Tuning a minibinder against an NTF2 family protein

The target is a nuclear transport factor 2 (NTF2) family protein from Betaproteobacteria, or possibly one domain of it: MHQHDEVLAAIDAYCRGVYHGDIGLLRSVFDPRAQLFAEVRGQAYFRPLDDYLAVVAGRASPASLGQAFAMKPLHIEITGEIAFAKVHCPMFDFHYIDYLSFVRQEGQWKIVNKTFTDVPVAQDRPAPLT

The starting design is a 79-residue minibinder: NNEDSEEDKKLDKTIDILYNALKKQLKNIKLTKKQKRLAKKAFKAYKKWKKDRKKGKVTKKQRKKAKKELLELQHSLQP

A model of the two together, with the target as the first chain:
């Protein structure tokens, strides 16, 4: 199996886990030691994975609120047994950009870090000035 | 009104789902001052929507406001 296809499958599982609020699916693609860091509108956030999953479990998921599935990777890099993905996660009027770091562990790609923010509009690619 | 649009029905369902999830979620957490202000606004908009819905005179503007305020509260709890 091509490593790029394996990373894409892990990203899709992440996106569908977020979209459905599917804790089991999310736990299957995260390393249990994973950490989540964010800056959102001037507020810094830190959550170990279990705290993040508790928040996901408690909120109304995008699927339950009738949002169409539109989460997608914008960029993927693979170097040996590590990978990076930039993912756009629309959640109604909020447009999250997620940076996901992966390590391949026992034949499976696991997310070890999520760093994220929201942006005022959907951003599919970098600004031309950079 | 005896026939709400499909959009209005979806907004009403969304408002109820959001409110119920938030009410459950908030029972056991301590809110910041900002989050308390957002909760007060969201629940006031929800109560107004629910009251006028029972009387059959809720507007689309009220539906959108209630949804918006509840989503902003949810966003403040979980980015």
């Amino acid at each position: 199996m091509h490593q790029h296809d394996e990373v894409l499958a892990a990203i899709d599982a992440y996106c569908r886990g977020v979209y459905h609020g599917d804790i089991g699916l999310l736990r299957s693609v995260f390393d249990p030691r994973a950490q989540l860091f964010a800056e959102v509108r001037g507020q810094a956030y830190f959550r170990p994975l279990d705290d993040y999953l508790a928040v996901v479990a408690g909120r109304a998921s995008p699927a339950s609120l009738g949002q169409a599935f539109a989460m997608k990777p914008l960029h993927i890099e693979i170097t040996g047994e590590i990978a990076f993905a930039k993912v756009h996660c629309p959640m109604f009027d909020f447009h999250y950009i997620d940076y996901l770091s992966f390590v391949r562990q026992e034949g499976q790609w696991k997310i070890v870090n999520k760093t994220f923010t929201d942006v005022p509009v959907a951003q599919d690619r970098p600004a031309p000035l950079t | 009104n005896n026939e709400d649009s499909e959009e209005d029905k979806k907004l009403d369902k969304t408002i109820d789902i959001l409110y119920n999830a938030l009410k459950k979620q908030l029972k056991n957490i301590k809110l910041t001052k900002k989050q308390k202000r957002l909760a007060k606004k969201a629940f006031k908009a929800y109560k107004k929507w629910k009251k006028d819905r029972k009387k059959g005179k809720v507007t689309k503007k009220q539906r959108k406001k209630a949804k918006k305020e509840l989503l902003e509260l949810q966003h403040s709890l979980q980015p």

The site on the target has a stretch of helix and loop running from A54 to L65, strand residues including V40, Y45, R47, F94, Y96 and D118, and the loop residues R41 and F92. The binder meets it with helix 1, helix 3 and a short tail. All structures here are predictions, and every outcome comes from scoring their interfaces, with nothing measured. Each variant is compared with the parent, the best design so far.

K67V, in helix 3, ranks about level with the parent. Lysine lies against the target's F92, while the shorter valine makes no steady contact. Elsewhere, the binder's H75 gains a hydrogen bond and the tail loses some packing, so the changes may cancel. The starting design remains the parent.

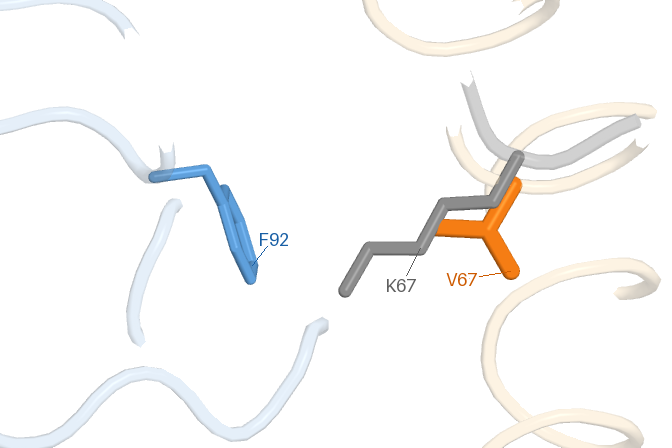
K67V beside the target's F92, with the old side chain in gray, the new one in orange and target residues in blue. In every panel, a dashed line is a polar contact in that particular model; the discussion ignores those that don't recur across predictions.

I17F/Q25N, both in helix 1, is predicted to impair binding severely. In the parent, I17 rests on the target's L65 and Q25 on its G58. The variant cannot be placed with confidence, so whether a bulky ring or a shortened amide is responsible remains open.

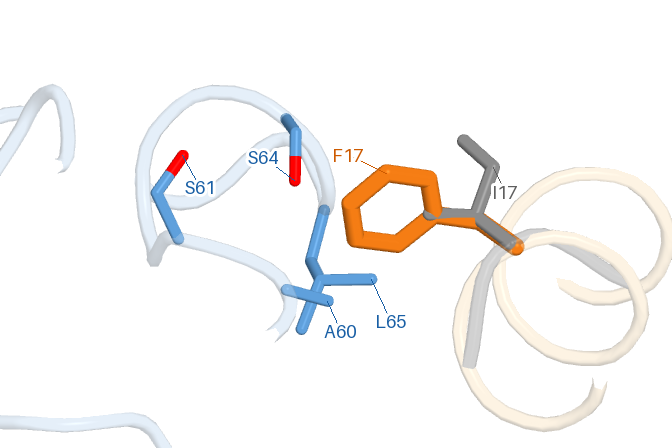
I17F, laid onto the parent's pose, near the target's A60, S61, S64 and L65.

Q74F, in helix 3, is inferior by the score. Glutamine lies along the target's R59 and hydrogen bonds to the backbone of A60. Phenylalanine cannot make that bond, which may be why no reliable pose emerges.

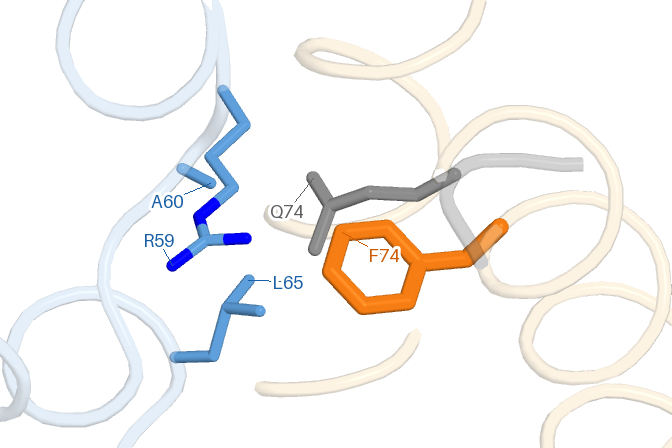
Q74F with the target's R59, A60 and L65.

T14A, in helix 1, ranks better. Threonine touches the target's L65 and hydrogen bonds to its backbone, whereas alanine keeps only the touch, and the binder's P79 also loses some packing. These losses do not explain the gain, though a smaller residue that suits a helix may settle more easily here. T14A joins the parent.

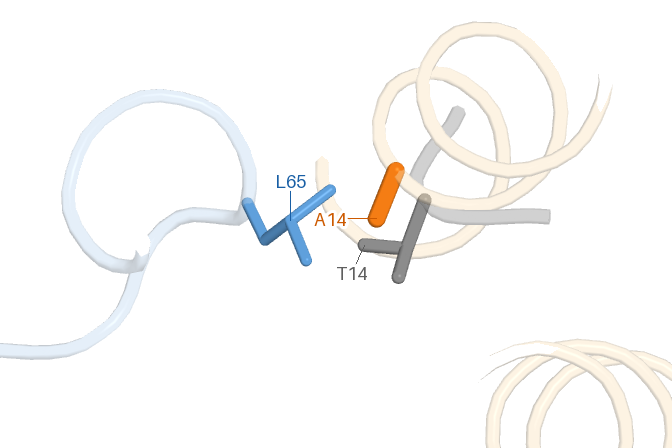
T14A next to the target's L65.

L18V/A21N, in helix 1, ranks worse. Leucine spans the target's A60 and L65, but valine reaches only L65. Asparagine presses on R59 and A60, which alanine only grazes, and the binder's E72 gains a salt bridge to the target's R41. Thinner packing around L18 may outweigh this, and both new residues favor helices less.

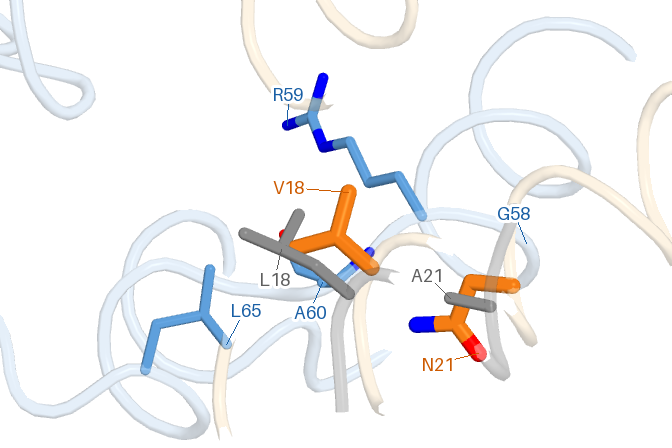
L18V and A21N with the target's G58, R59, A60 and L65.

A21G/Q74E is predicted to impair binding. Glycine gives up alanine's faint contact with the target's G58 to A60 and may loosen helix 1. Glutamate stays against R59 but loses the hydrogen bond to A60, plausibly because it lacks glutamine's donor group. Either mutation could be at fault.

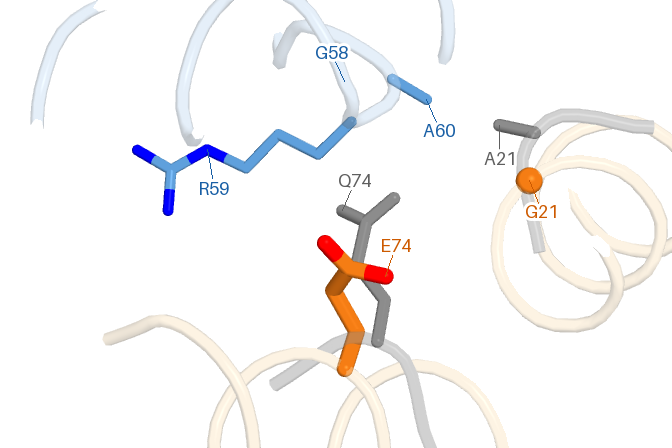
A21G and Q74E facing the target's G58, R59 and A60.

L71S/Q74F, in helix 3, is far inferior by the score and yields no trustworthy pose. Besides removing the Q74 hydrogen bond, it replaces the leucine that sits on the target's F92 with a small polar residue, probably a poor partner for an aromatic ring.

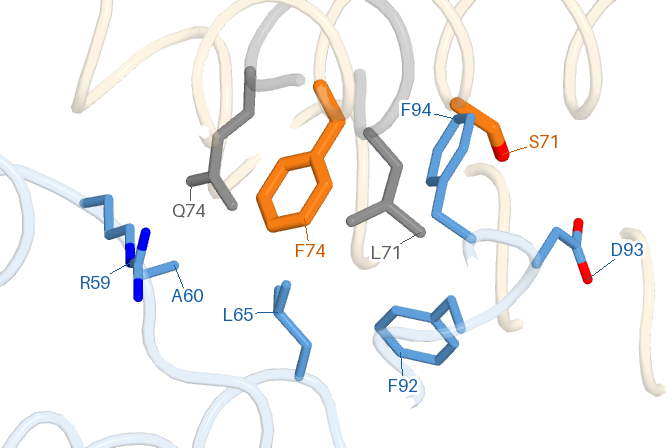
L71S and Q74F among the target's R59, A60, L65, F92, D93 and F94.

Q25Y/Q78A is predicted to improve binding. In helix 1, tyrosine gives up glutamine's hydrogen bond to the target's G58 but still covers that residue, and a flat ring can lie close to a glycine. In the tail, alanine drops the contact with V55 and hydrogen bonds to R59 through its own backbone. The binder's P79 also regains the target's Y96. Both mutations are kept, and the credit cannot be divided.

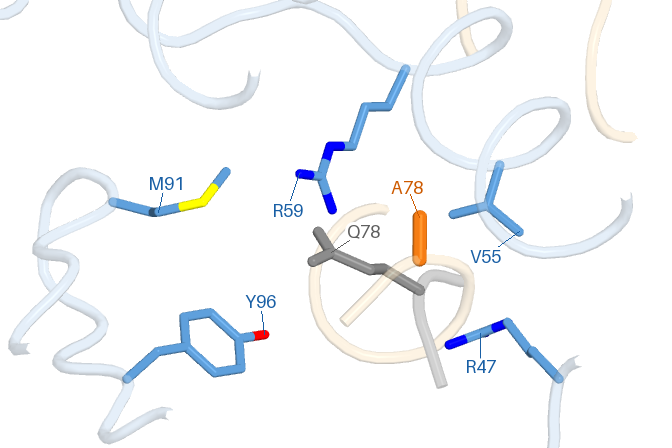
Q78A with the target's R47, V55, R59, M91 and Y96.

A21K/K67R is superior by the score. Where alanine barely reaches the target, K21 stretches along R59 and A60 and hydrogen bonds to the backbone of A57. R67 only brushes the target's F92, with which K67 has no steady contact in this parent. The contacts point toward K21, although neither mutation is tested alone. Both enter the parent.

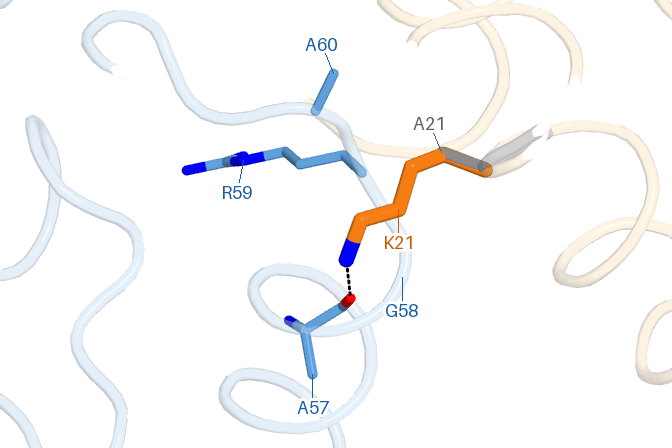
A21K alongside the target's A57, G58, R59 and A60.

I17E/L77P ranks much worse. Glutamate still touches the target's L65, but puts a charge against a nonpolar side chain. Proline exchanges a faint contact with the target's R47 for one with Q43, and may distort the end of helix 3. Consistent with that, the binder's A78 loses its hold on the target's R59.

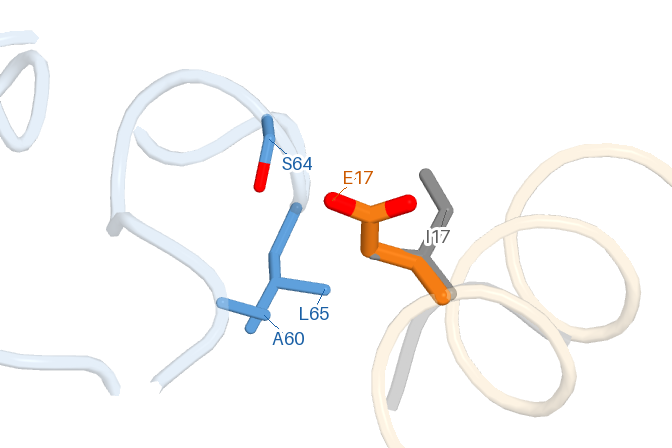
I17E near the target's A60, S64 and L65.

With K21M/P79K, predicted binding is greatly impaired. Methionine preserves the packing on the target's R59 and A60 but cannot supply lysine's bond to A57. At the binder's tip, proline nestles against the target's V40, Y45 and Y96, and lysine trades Y45 for F116. A flexible, charged residue probably suits this largely aromatic patch less well, though either change could matter.

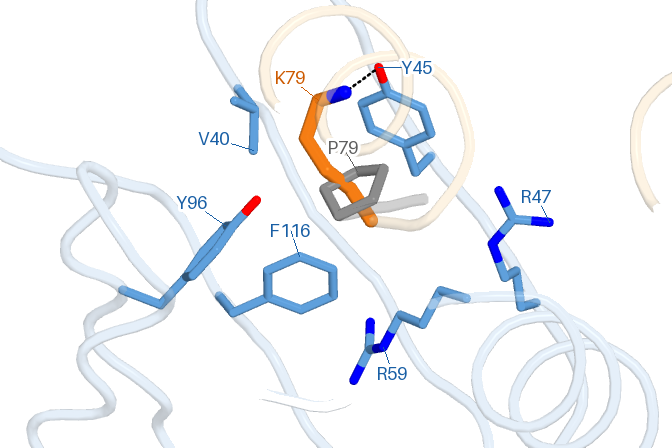
P79K among the target's V40, Y45, R47, R59, Y96 and F116.

A14M/Y25F/A78D is much inferior by the score. Methionine reaches the target's L65 and F92, and phenylalanine adds V55 to the G58 contact. Aspartate forms a salt bridge with the target's R47 but abandons R59, while the binder's L18 comes off the target's A60. The new contacts may come at the cost of better ones, but the three effects cannot be separated.

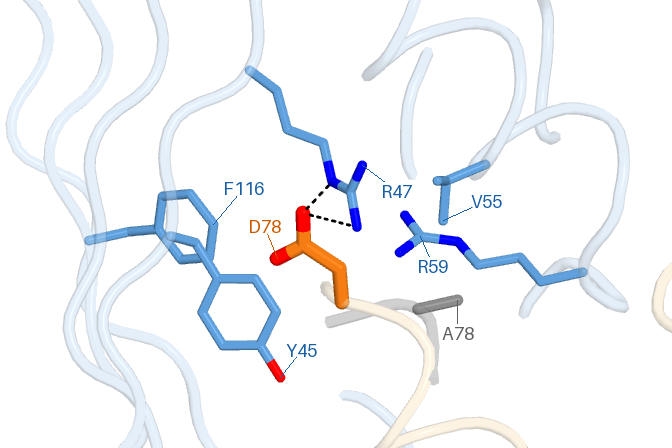
A78D with the target's Y45, R47, V55, R59 and F116.

L71Y/E72Y, in helix 3, ranks worse. Y71 extends leucine's contact with the target's F92 to L65, M91 and F94, and hydrogen bonds to the M91 backbone. Y72 touches F94 as glutamate does. The binder's A78 loses its packing on the target's R59, hinting that the rings shift the helix, but the contacts otherwise leave the decline unexplained.

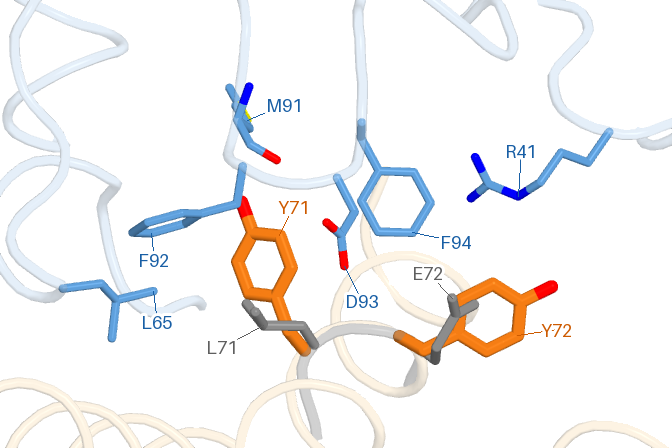
L71Y and E72Y with the target's R41, L65, M91, F92, D93 and F94.

I17L/Q74S/P79K is predicted to impair binding sharply, and its placement is uncertain. It reshapes the side chain on the target's L65, shortens the one bonded to A60 and removes the proline from the aromatic patch. With three contact points altered together, none can be singled out.

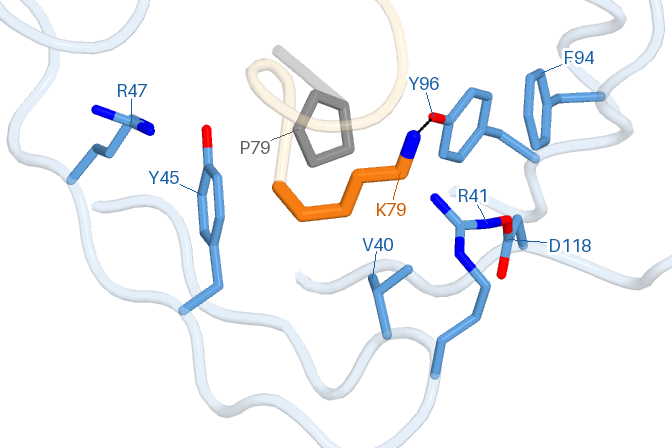
P79K near the target's V40, R41, Y45, R47, F94, Y96 and D118.

K21A/Y25R/L73F ranks far worse. Alanine loses the bond to the target's A57, arginine takes the ring's place on G58, and position 73 makes no steady contact either way. The binder's L18 and Q74 stop packing on the target's A60, and A78 loses its bond to R59. The grip on this whole segment seems to slacken.

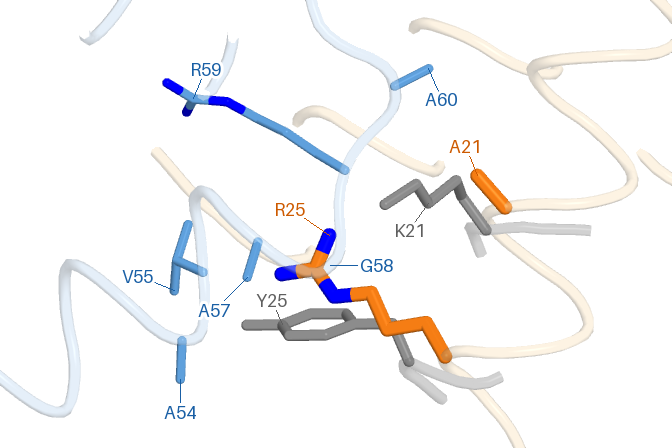
K21A and Y25R along the target's A54, V55 and A57 to A60.

H75V/S76W, in helix 3, is inferior by the score. Histidine rests on the target's F94 and hydrogen bonds to Y96 and D118, which a valine side chain cannot do. The binder adopts a different pose, with V75 on the target's V40 and Y45, and position 76 moving from Y45 to V55, G58 and R59. Losing the polar anchor or making room for tryptophan could each drive the move.

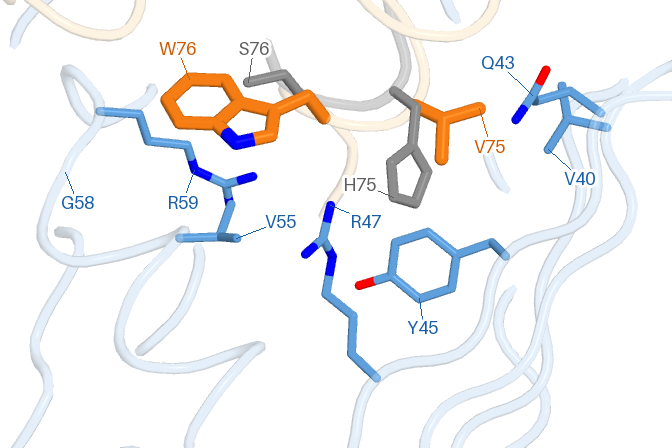
H75V and S76W, with the parent laid onto the new pose, near the target's V40, Y45, V55, G58 and R59.

S5T/R67K/L77V ranks better. Position 5, in a loop, has no steady target contact before or after, and V77 gives up leucine's faint touch on the target's R47. The restored K67 packs on F92 more fully than arginine does. The binder's H75 also gains a hydrogen bond to the target's R41 and packing on D118, so the benefit may be partly indirect. All three mutations are kept.

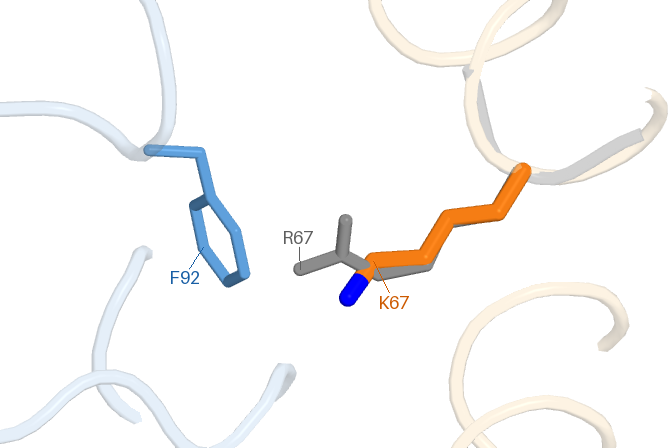
R67K beside the target's F92.

L71R/S76M, in helix 3, is predicted to impair binding. Arginine stays on the target's F92 and adds a salt bridge to D93, while methionine reaches R41 and turns serine's faint contact with Y45 into a backbone hydrogen bond. However, the binder's K67 leaves the target's F92, and an exposed salt bridge may not repay the loss of leucine. The parent stands.

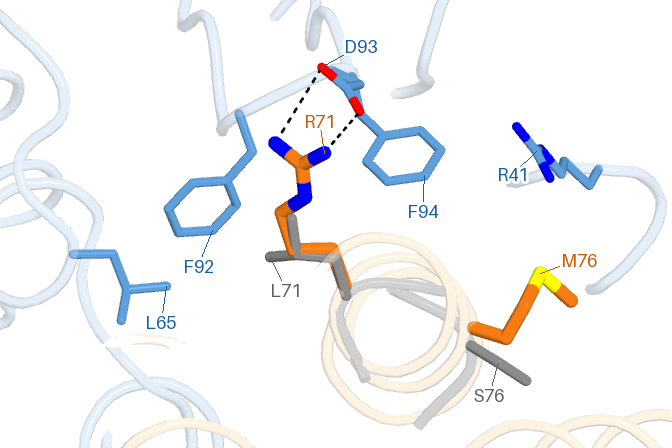
L71R and S76M with the target's R41, L65, F92, D93 and F94.

The best design overall carries S5T/T14A/A21K/Q25Y/L77V/Q78A. It ranks far better than the start, and its interface is predicted with confidence: NNEDTEEDKKLDKAIDILYNKLKKYLKNIKLTKKQKRLAKKAFKAYKKWKKDRKKGKVTKKQRKKAKKELLELQHSVAP

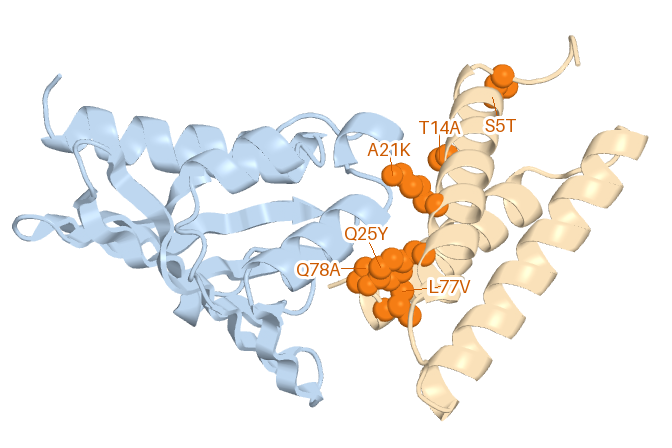
The final complex, with the target in pale blue, the binder in pale orange and side chains that differ from the start as orange spheres.

For helix 1, the predictions favor aliphatic side chains at I17 and L18 against the target's L65, with a small alanine at position 14. They also favor a long hydrogen bond donor at 21 to reach the target's A57 backbone, and tyrosine at 25 over G58.

In helix 3, they favor leucine at 71 on the target's F92, glutamine at 74 bonded to the A60 backbone, and histidine at 75, bonded to R41, Y96 and D118. In the tail, they favor alanine at 78, whose backbone holds the target's R59, and proline at 79 against Y45 and Y96. Most of these preferences rest on mutations made in combination, so they are less certain individually than as a set.

The predictions argue against removing the polar groups of K21, Q74 or H75, placing charges at 17, 71 or 79, and putting proline at the end of helix 3. Extra bulk and new salt bridges repeatedly fail to lift the ranking, so preserving the fit around the target's A57 to A60 looks like the better priority.